Client: The target is a transglutaminase-like domain-containing protein from Gammaproteobacteria: MLKHQVALGNNKAKTEINPGFSSWHDELSIILSALDDLPLECHGISCSISFILRKAGIKHRCVVGYVTDTLSGNCATPHVWIELNDGWIIDYRLRMWFGDEDEVPHGVFHPSSEPTLYYKRTSKDLDTFETSDFLDFETELKLSHVKVSDDFVLENPNITCNSINNN

The starting nanobody is: QVQLVESGGGLVQAGGSLRLSCTASGRSIDSYNVAWFRQAPGKEREFLATVMSYYGIAYYMDSVKGRFTISRDKGKNTVYLQMDSLKPEDTAVYYCTAQSYRDRGKQYWGQGTQVTVSS

Here is the predicted structure of the unmutated complex.
């Protein structure tokens, strides 16, 4: 079971190398990478990803805030990213601010794998309904070709539940 | 390329108000996402609020939401931070910043303005 896989984290296989490893999130990152070449900054790509996630029934927040790297001192303000209900971050545009370097995360990752990065959100999420008026037609067309299957979503039960109310 | 100068700081009693200004020169402030930070002695620099250049929508951290308001005056190339219901905990040096994709994410900072709130 998935929890048993995590409990074997010191196995010399995958889990000993990266405490934030998850095959589900790696696959999500591959699916969403189809959007990476859109000519959109952090706001636009986050709205686009949010559209895909909403269509798939994946609970998330599209957030505005700032990001700092305590090692380099780099800072992005404002920045827009996605937080999944299971605590994972989606961010394909941090490299626009911090540089196109392998050390700068790109895609779907857990904050614990990036201990020098500090994501701080504001009190209000990005209203994706209000901002949908800014997605152009060509972006909407490209989004229609990105599919997230129901079977894939069901493999992560934490993502379809409202984690705020699941005590 | 853009130079930022903050002004409007000073001494104010708790419960009072101040309006800070961040005036840009060299380029139009409208081309930038603008943010306000503060730093009290011995504390980490704290992000307070931002206004995004493309949408004009302001976002606030919980610590200042409802008390602080960010706004722009396009004609004066200036961004304001209106601070109401000030508390001694708001005592800090306040900085404005500007950042744009056009400058490859380079962040410009003003020199700061001191705000002191007496109890």

Consultant: All structures and binding effects here are predicted, not measured.

Client: What is the expected affinity change for A to P at position 35, I to A at 57, Y to R at 59 and G to S at 105?

Consultant: A large decrease, so the starting design remains the baseline. Its Y59, in CDR2, rests against target V64, T122, K124 and L126. Arginine may suit that partly greasy, lysine-bearing patch poorly, but this candidate has no reliable pose to check.

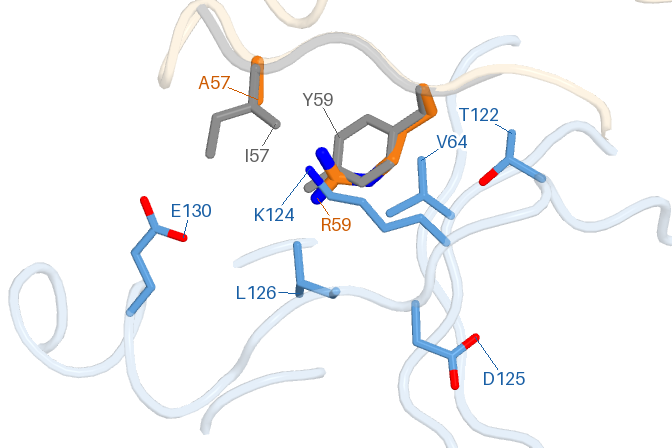
Y to R at 59 and I to A at 57 are overlaid on the earlier pose near target V64, K124 and L126, with old side chains gray, new ones orange and target residues blue. Dashes in these pictures mark polar contacts in a single prediction; the text counts only contacts that most of the models share.

Client: Do G to N at position 56, I to E at 57 and Q to N at 99 weaken the interaction?

Consultant: No, the predicted interaction tightens greatly, and this becomes the baseline. Binder E57 forms a salt bridge with target K124, which isoleucine only grazes. In CDR3, the shorter N99 hydrogen-bonds to the backbone of target T77 and P78 instead of C75 and T77. Binder R104 and G105 also pick up target M96, while binder N56 makes no lasting contact. The mutations' contributions cannot be separated.

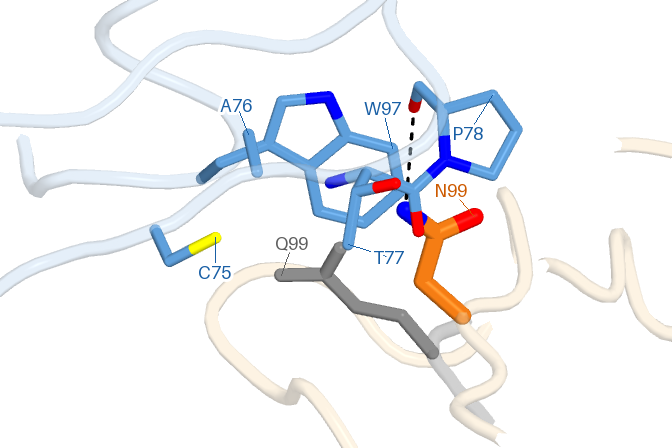
Q to N at 99 is shown with target C75, T77, P78 and W97.

Client: Would it bind better or worse after A to L at position 35, T to I at 97, N to R at 99 and S to V at 100?

Consultant: Much worse, the prediction says. No dependable pose emerges, but a long arginine probably cannot reproduce binder N99's hydrogen bonds to the target backbone.

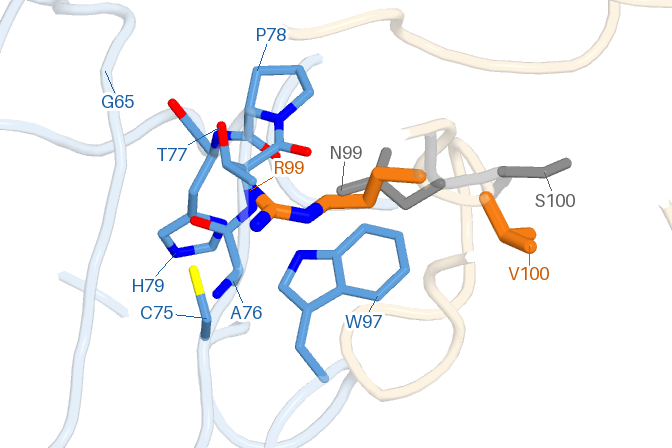
N to R at 99 and S to V at 100 are overlaid on the earlier pose near target T77, P78 and W97.

Client: Do A to P at position 58, Y to F at 101 and K to W at 106 make the association less stable?

Consultant: Yes, the modelled association becomes far less stable. In the baseline, Y101 of CDR3 lies against target E41, C42, M96 and W97. Losing its hydroxyl could matter, or proline could distort CDR2; the pose is too uncertain to tell.

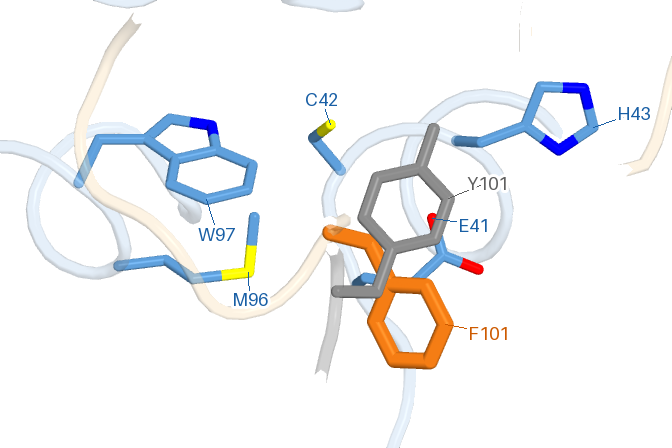
Y to F at 101 is overlaid on the earlier pose near target E41, C42, M96 and W97.

Client: True or false: Y to W at position 59, Y to F at 101 and R to Y at 104 change binding very little.

Consultant: False; predicted binding deteriorates. Binder W59 keeps tyrosine's partners, but F101 trades target M96 for H43. Although binder Y104 reaches target E41 and M96, binder G105 loses its backbone hydrogen bond to M96. That loosening may outweigh new hydrogen bonds from CDR2.

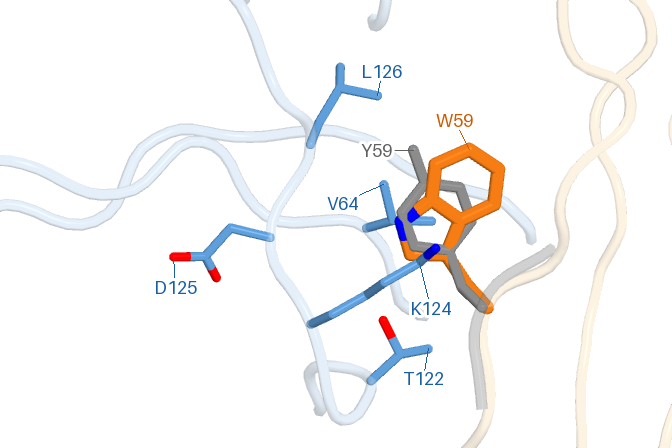
Y to W at 59 is shown with target V64, T122, K124 and L126.

Client: Does a candidate with N to H at position 33, A to P at 35, Y to E at 59 and G to Q at 105 gain or lose affinity?

Consultant: It loses a great deal of predicted affinity and cannot be placed reliably. Glutamate removes the ring at binder position 59, and glutamine may disturb the turn where binder G105 bonds to target M96.

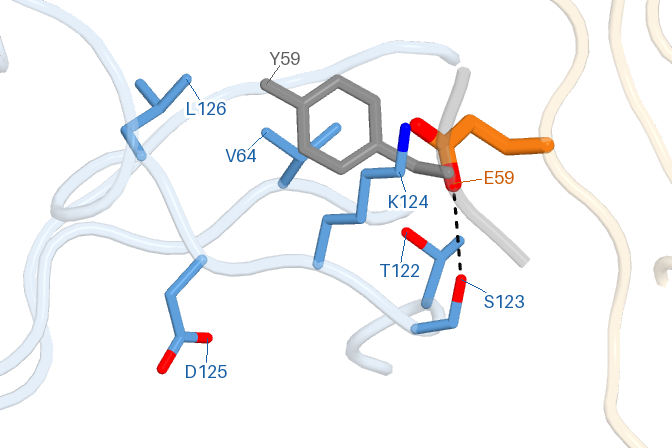
Y to E at 59 is shown with target V64, K124 and L126.

Client: What is the expected affinity change for Y to V at position 59, N to E at 99, D to K at 103 and K to T at 106?

Consultant: A steep decrease, with no trustworthy pose. Valine probably covers less of target V64 and L126, and glutamate lacks the amide that lets binder N99 donate hydrogen bonds.

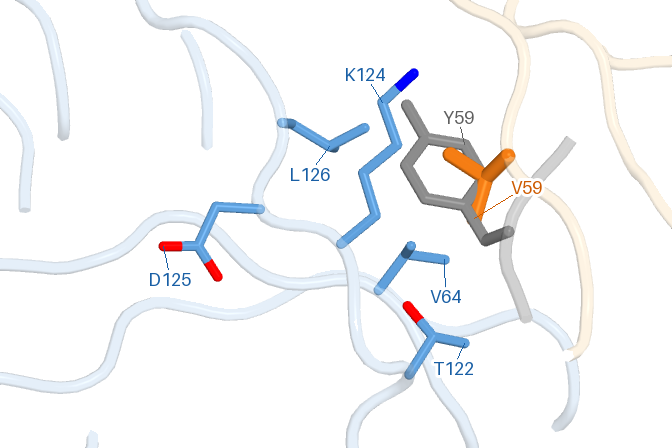
Y to V at 59 is shown with target V64, T122 and L126.

Client: Do A to I at position 35, N to T at 99, S to T at 100 and D to S at 103 weaken the interaction?

Consultant: Yes, they weaken the predicted interaction. Binder I35 adds packing against target T77 and P78, but binder T99 keeps the backbone bond to T77 without the one to P78, and binder M52 leaves P78. The added bulk apparently does not compensate.

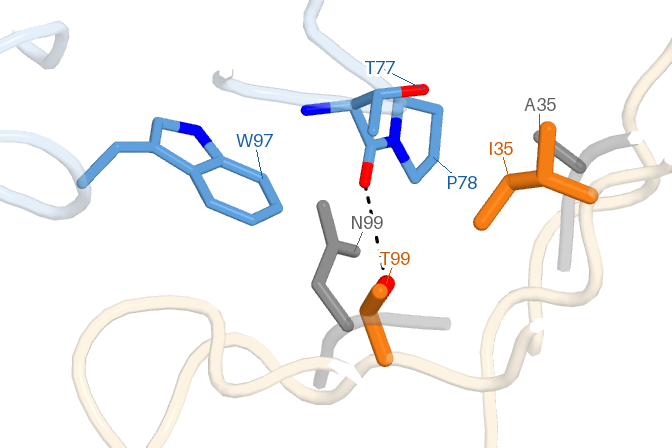
N to T at 99 and A to I at 35 are shown with target T77, P78 and W97.

Client: Would it bind better or worse after Y to R at position 55, A to T at 58, Y to F at 59 and R to S at 102?

Consultant: Better, by prediction, and all four mutations join the baseline. Binder R55 forms a salt bridge with target D133, where the tyrosine has no steady partner, and binder T58 gains a backbone hydrogen bond to target K124. Either could help. Binder F59 keeps the same packing without a hydroxyl, and S102 stays off the interface.

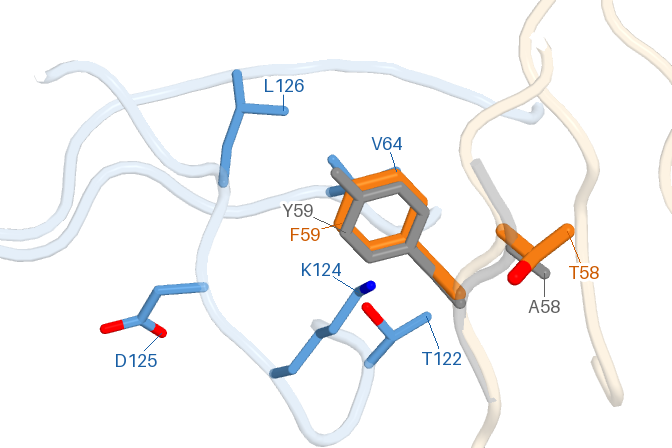
Y to F at 59 and A to T at 58 are shown with target V64, T122, K124 and L126.

Client: Do Y to L at position 54, S to I at 100, D to L at 103 and Q to S at 107 make the association less stable?

Consultant: Yes, far less stable in the model, and the pose shifts. Binder Y54 touches target H43 and hydrogen-bonds to D133, while binder Q107 bonds to the backbone of target T77. Neither replacement holds a steady contact, which plausibly loosens both CDR2 and CDR3.

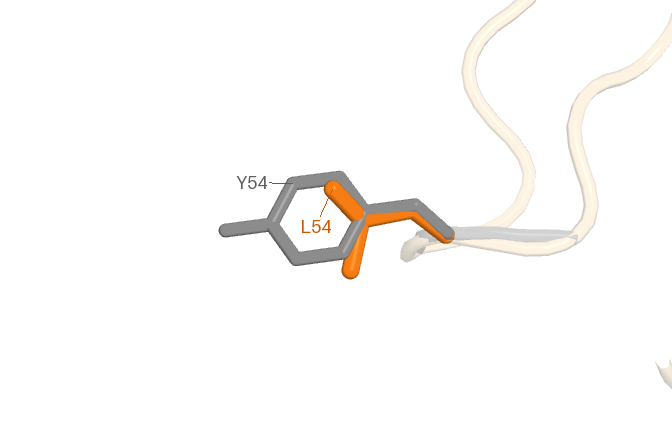
Y to L at 54 is shown with the old binder overlaid on the new pose and no target residue near enough to draw.

Client: True or false: Y to R at position 54, E to K at 57 and N to Q at 99 change binding very little.

Consultant: False; computed binding deteriorates sharply, leaving the pose unresolved. Binder Y54 and N99, both hydrogen-bonded to the target, are replaced together. Binder E57 only brushes target K124 in this baseline, but a lysine there could be repelled.

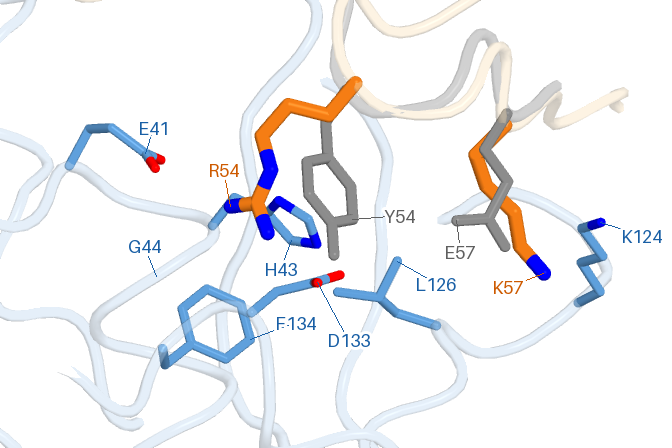
Y to R at 54 and E to K at 57 are overlaid on the earlier pose near target H43, K124 and D133.

Client: Explain whether T to I at position 50, Y to W at 54 and F to Y at 59 bring a gain or loss of affinity.

Consultant: A large predicted loss. Binder I50 keeps target P78 and adds G65, and binder Y59 packs as phenylalanine does. Binder W54 retains target H43 but loses D133, hydrogen bond included. That is the likeliest cause, though the contacts hardly explain so large a drop.

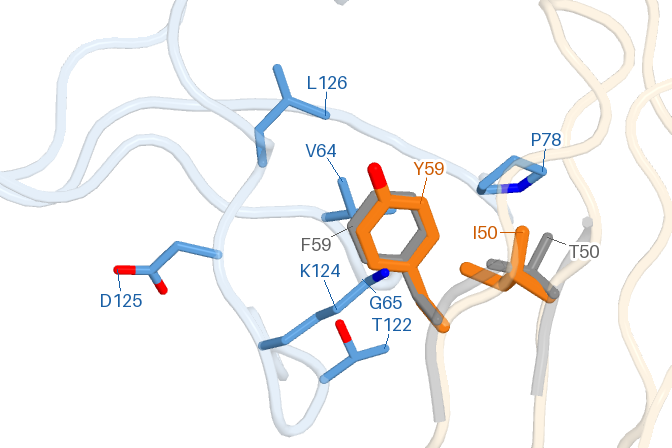
F to Y at 59 and T to I at 50 are shown with target V64, G65, P78 and K124.

Client: What is the expected affinity change for T to N at position 50, F to P at 59 and S to R at 100?

Consultant: A large decrease, without a credible pose. Proline removes the ring facing target V64 and L126 and may disrupt the binder's strand, while asparagine may fit target P78 less well than threonine.

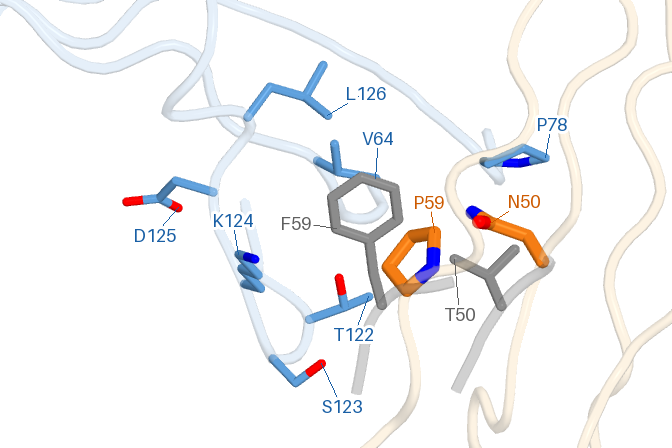
F to P at 59 and T to N at 50 are shown with target V64, P78 and L126.

Client: Do R to M at position 55, E to D at 57, Y to V at 101 and Q to R at 107 weaken the interaction?

Consultant: Yes, the predicted interaction weakens severely. The new contacts are uncertain, but methionine cannot form the salt bridge to target D133, and valine is probably too small to span target E41, C42, M96 and W97.

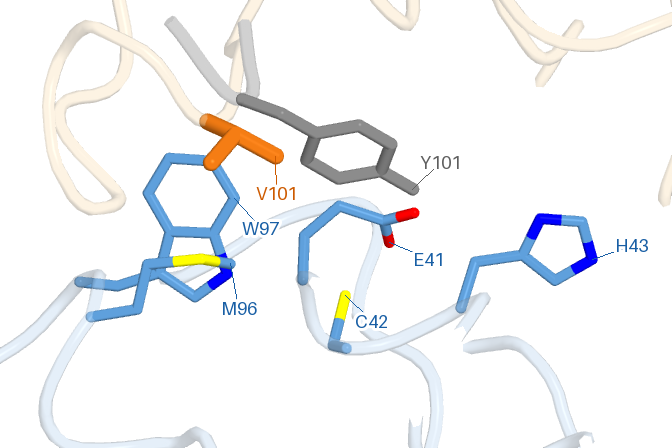
Y to V at 101 is overlaid on the earlier pose near target E41, C42, M96 and W97.

Client: Would it bind better or worse after T to S at position 50, F to R at 59 and G to S at 105?

Consultant: Far worse is the expectation, and no convincing pose appears. Arginine again brings positive charge toward target K124, and serine may hinder the backbone bond between binder G105 and target M96.

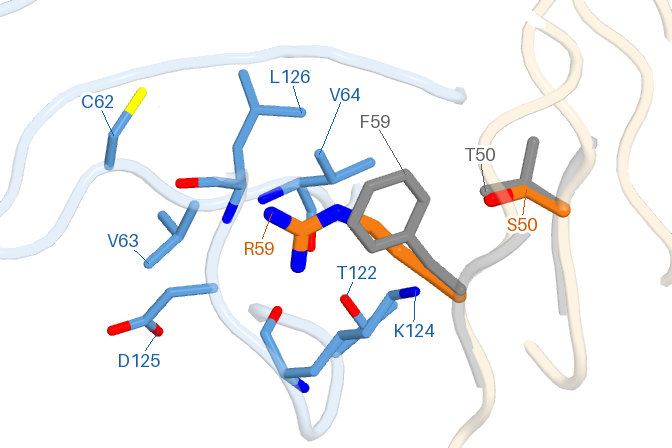
F to R at 59 and T to S at 50 are overlaid on the earlier pose near target V64, K124 and L126.

Client: Do N to Y at position 33, T to Q at 97, Y to A at 101 and R to Y at 104 make the association less stable?

Consultant: Yes, computed stability falls a long way. Binder Y33 gains target C42 and a hydrogen bond to the H43 backbone. However, binder A101 gives up target C42 and W97, binder Y104 loses target M96, and binder Y54 no longer bonds to target D133. Those losses seem to dominate.

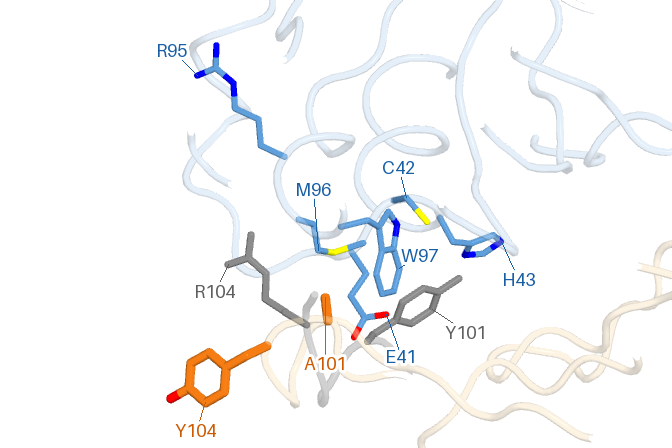
Y to A at 101 and R to Y at 104 are shown with target E41, C42, M96 and W97.

Client: True or false: Y to L at position 54, T to G at 97 and N to K at 99 change binding very little.

Consultant: False; predicted binding deteriorates greatly, with no settled pose. Leucine cannot supply tyrosine's hydrogen bond to target D133, and lysine probably fits poorly where binder N99 meets target T77 and P78.

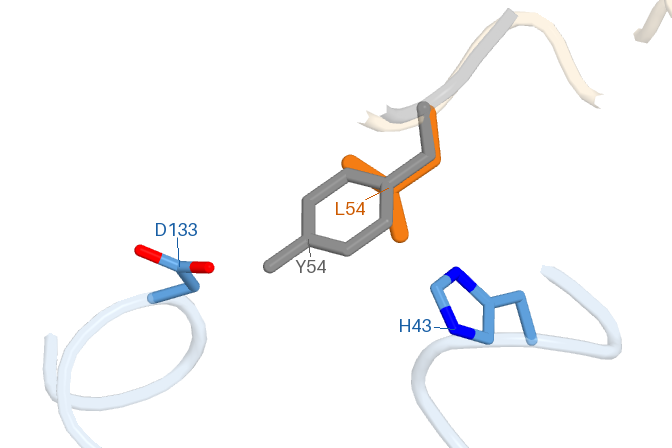
Y to L at 54 is overlaid on the earlier pose near target H43 and D133.

Client: Which candidate is best overall?

Consultant: The ninth, predicted to bind far better than the start. It carries R55, N56, E57, T58, F59, N99 and S102: QVQLVESGGGLVQAGGSLRLSCTASGRSIDSYNVAWFRQAPGKEREFLATVMSYRNETFYMDSVKGRFTISRDKGKNTVYLQMDSLKPEDTAVYYCTANSYSDRGKQYWGQGTQVTVSS

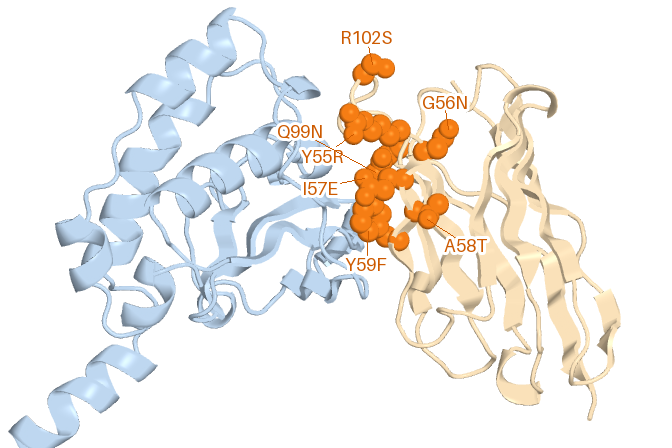
The whole final complex shows the target in pale blue, the binder in pale orange and side chains differing from the start as orange spheres.

Client: What does this target want from a binder?

Consultant: In CDR2, the predictions favor tyrosine at 54 and arginine at 55 to engage target D133, and phenylalanine or tyrosine at 59 to cover target V64, T122, K124 and L126. In CDR3, they favor a short amide at 99 for the backbone of target T77 and P78, tyrosine at 101 against target M96 and W97, arginine at 104 and glycine at 105 beside M96, and glutamine at 107 for T77. The binder's framework also contributes through F37, F47, Y60 and M61, which no candidate alters.

The predictions disfavor charged or small residues at 59, charge at 99, shrinking 101 and giving up the hydrogen bond from 54. Because the mutations always come in groups, each preference is an inference.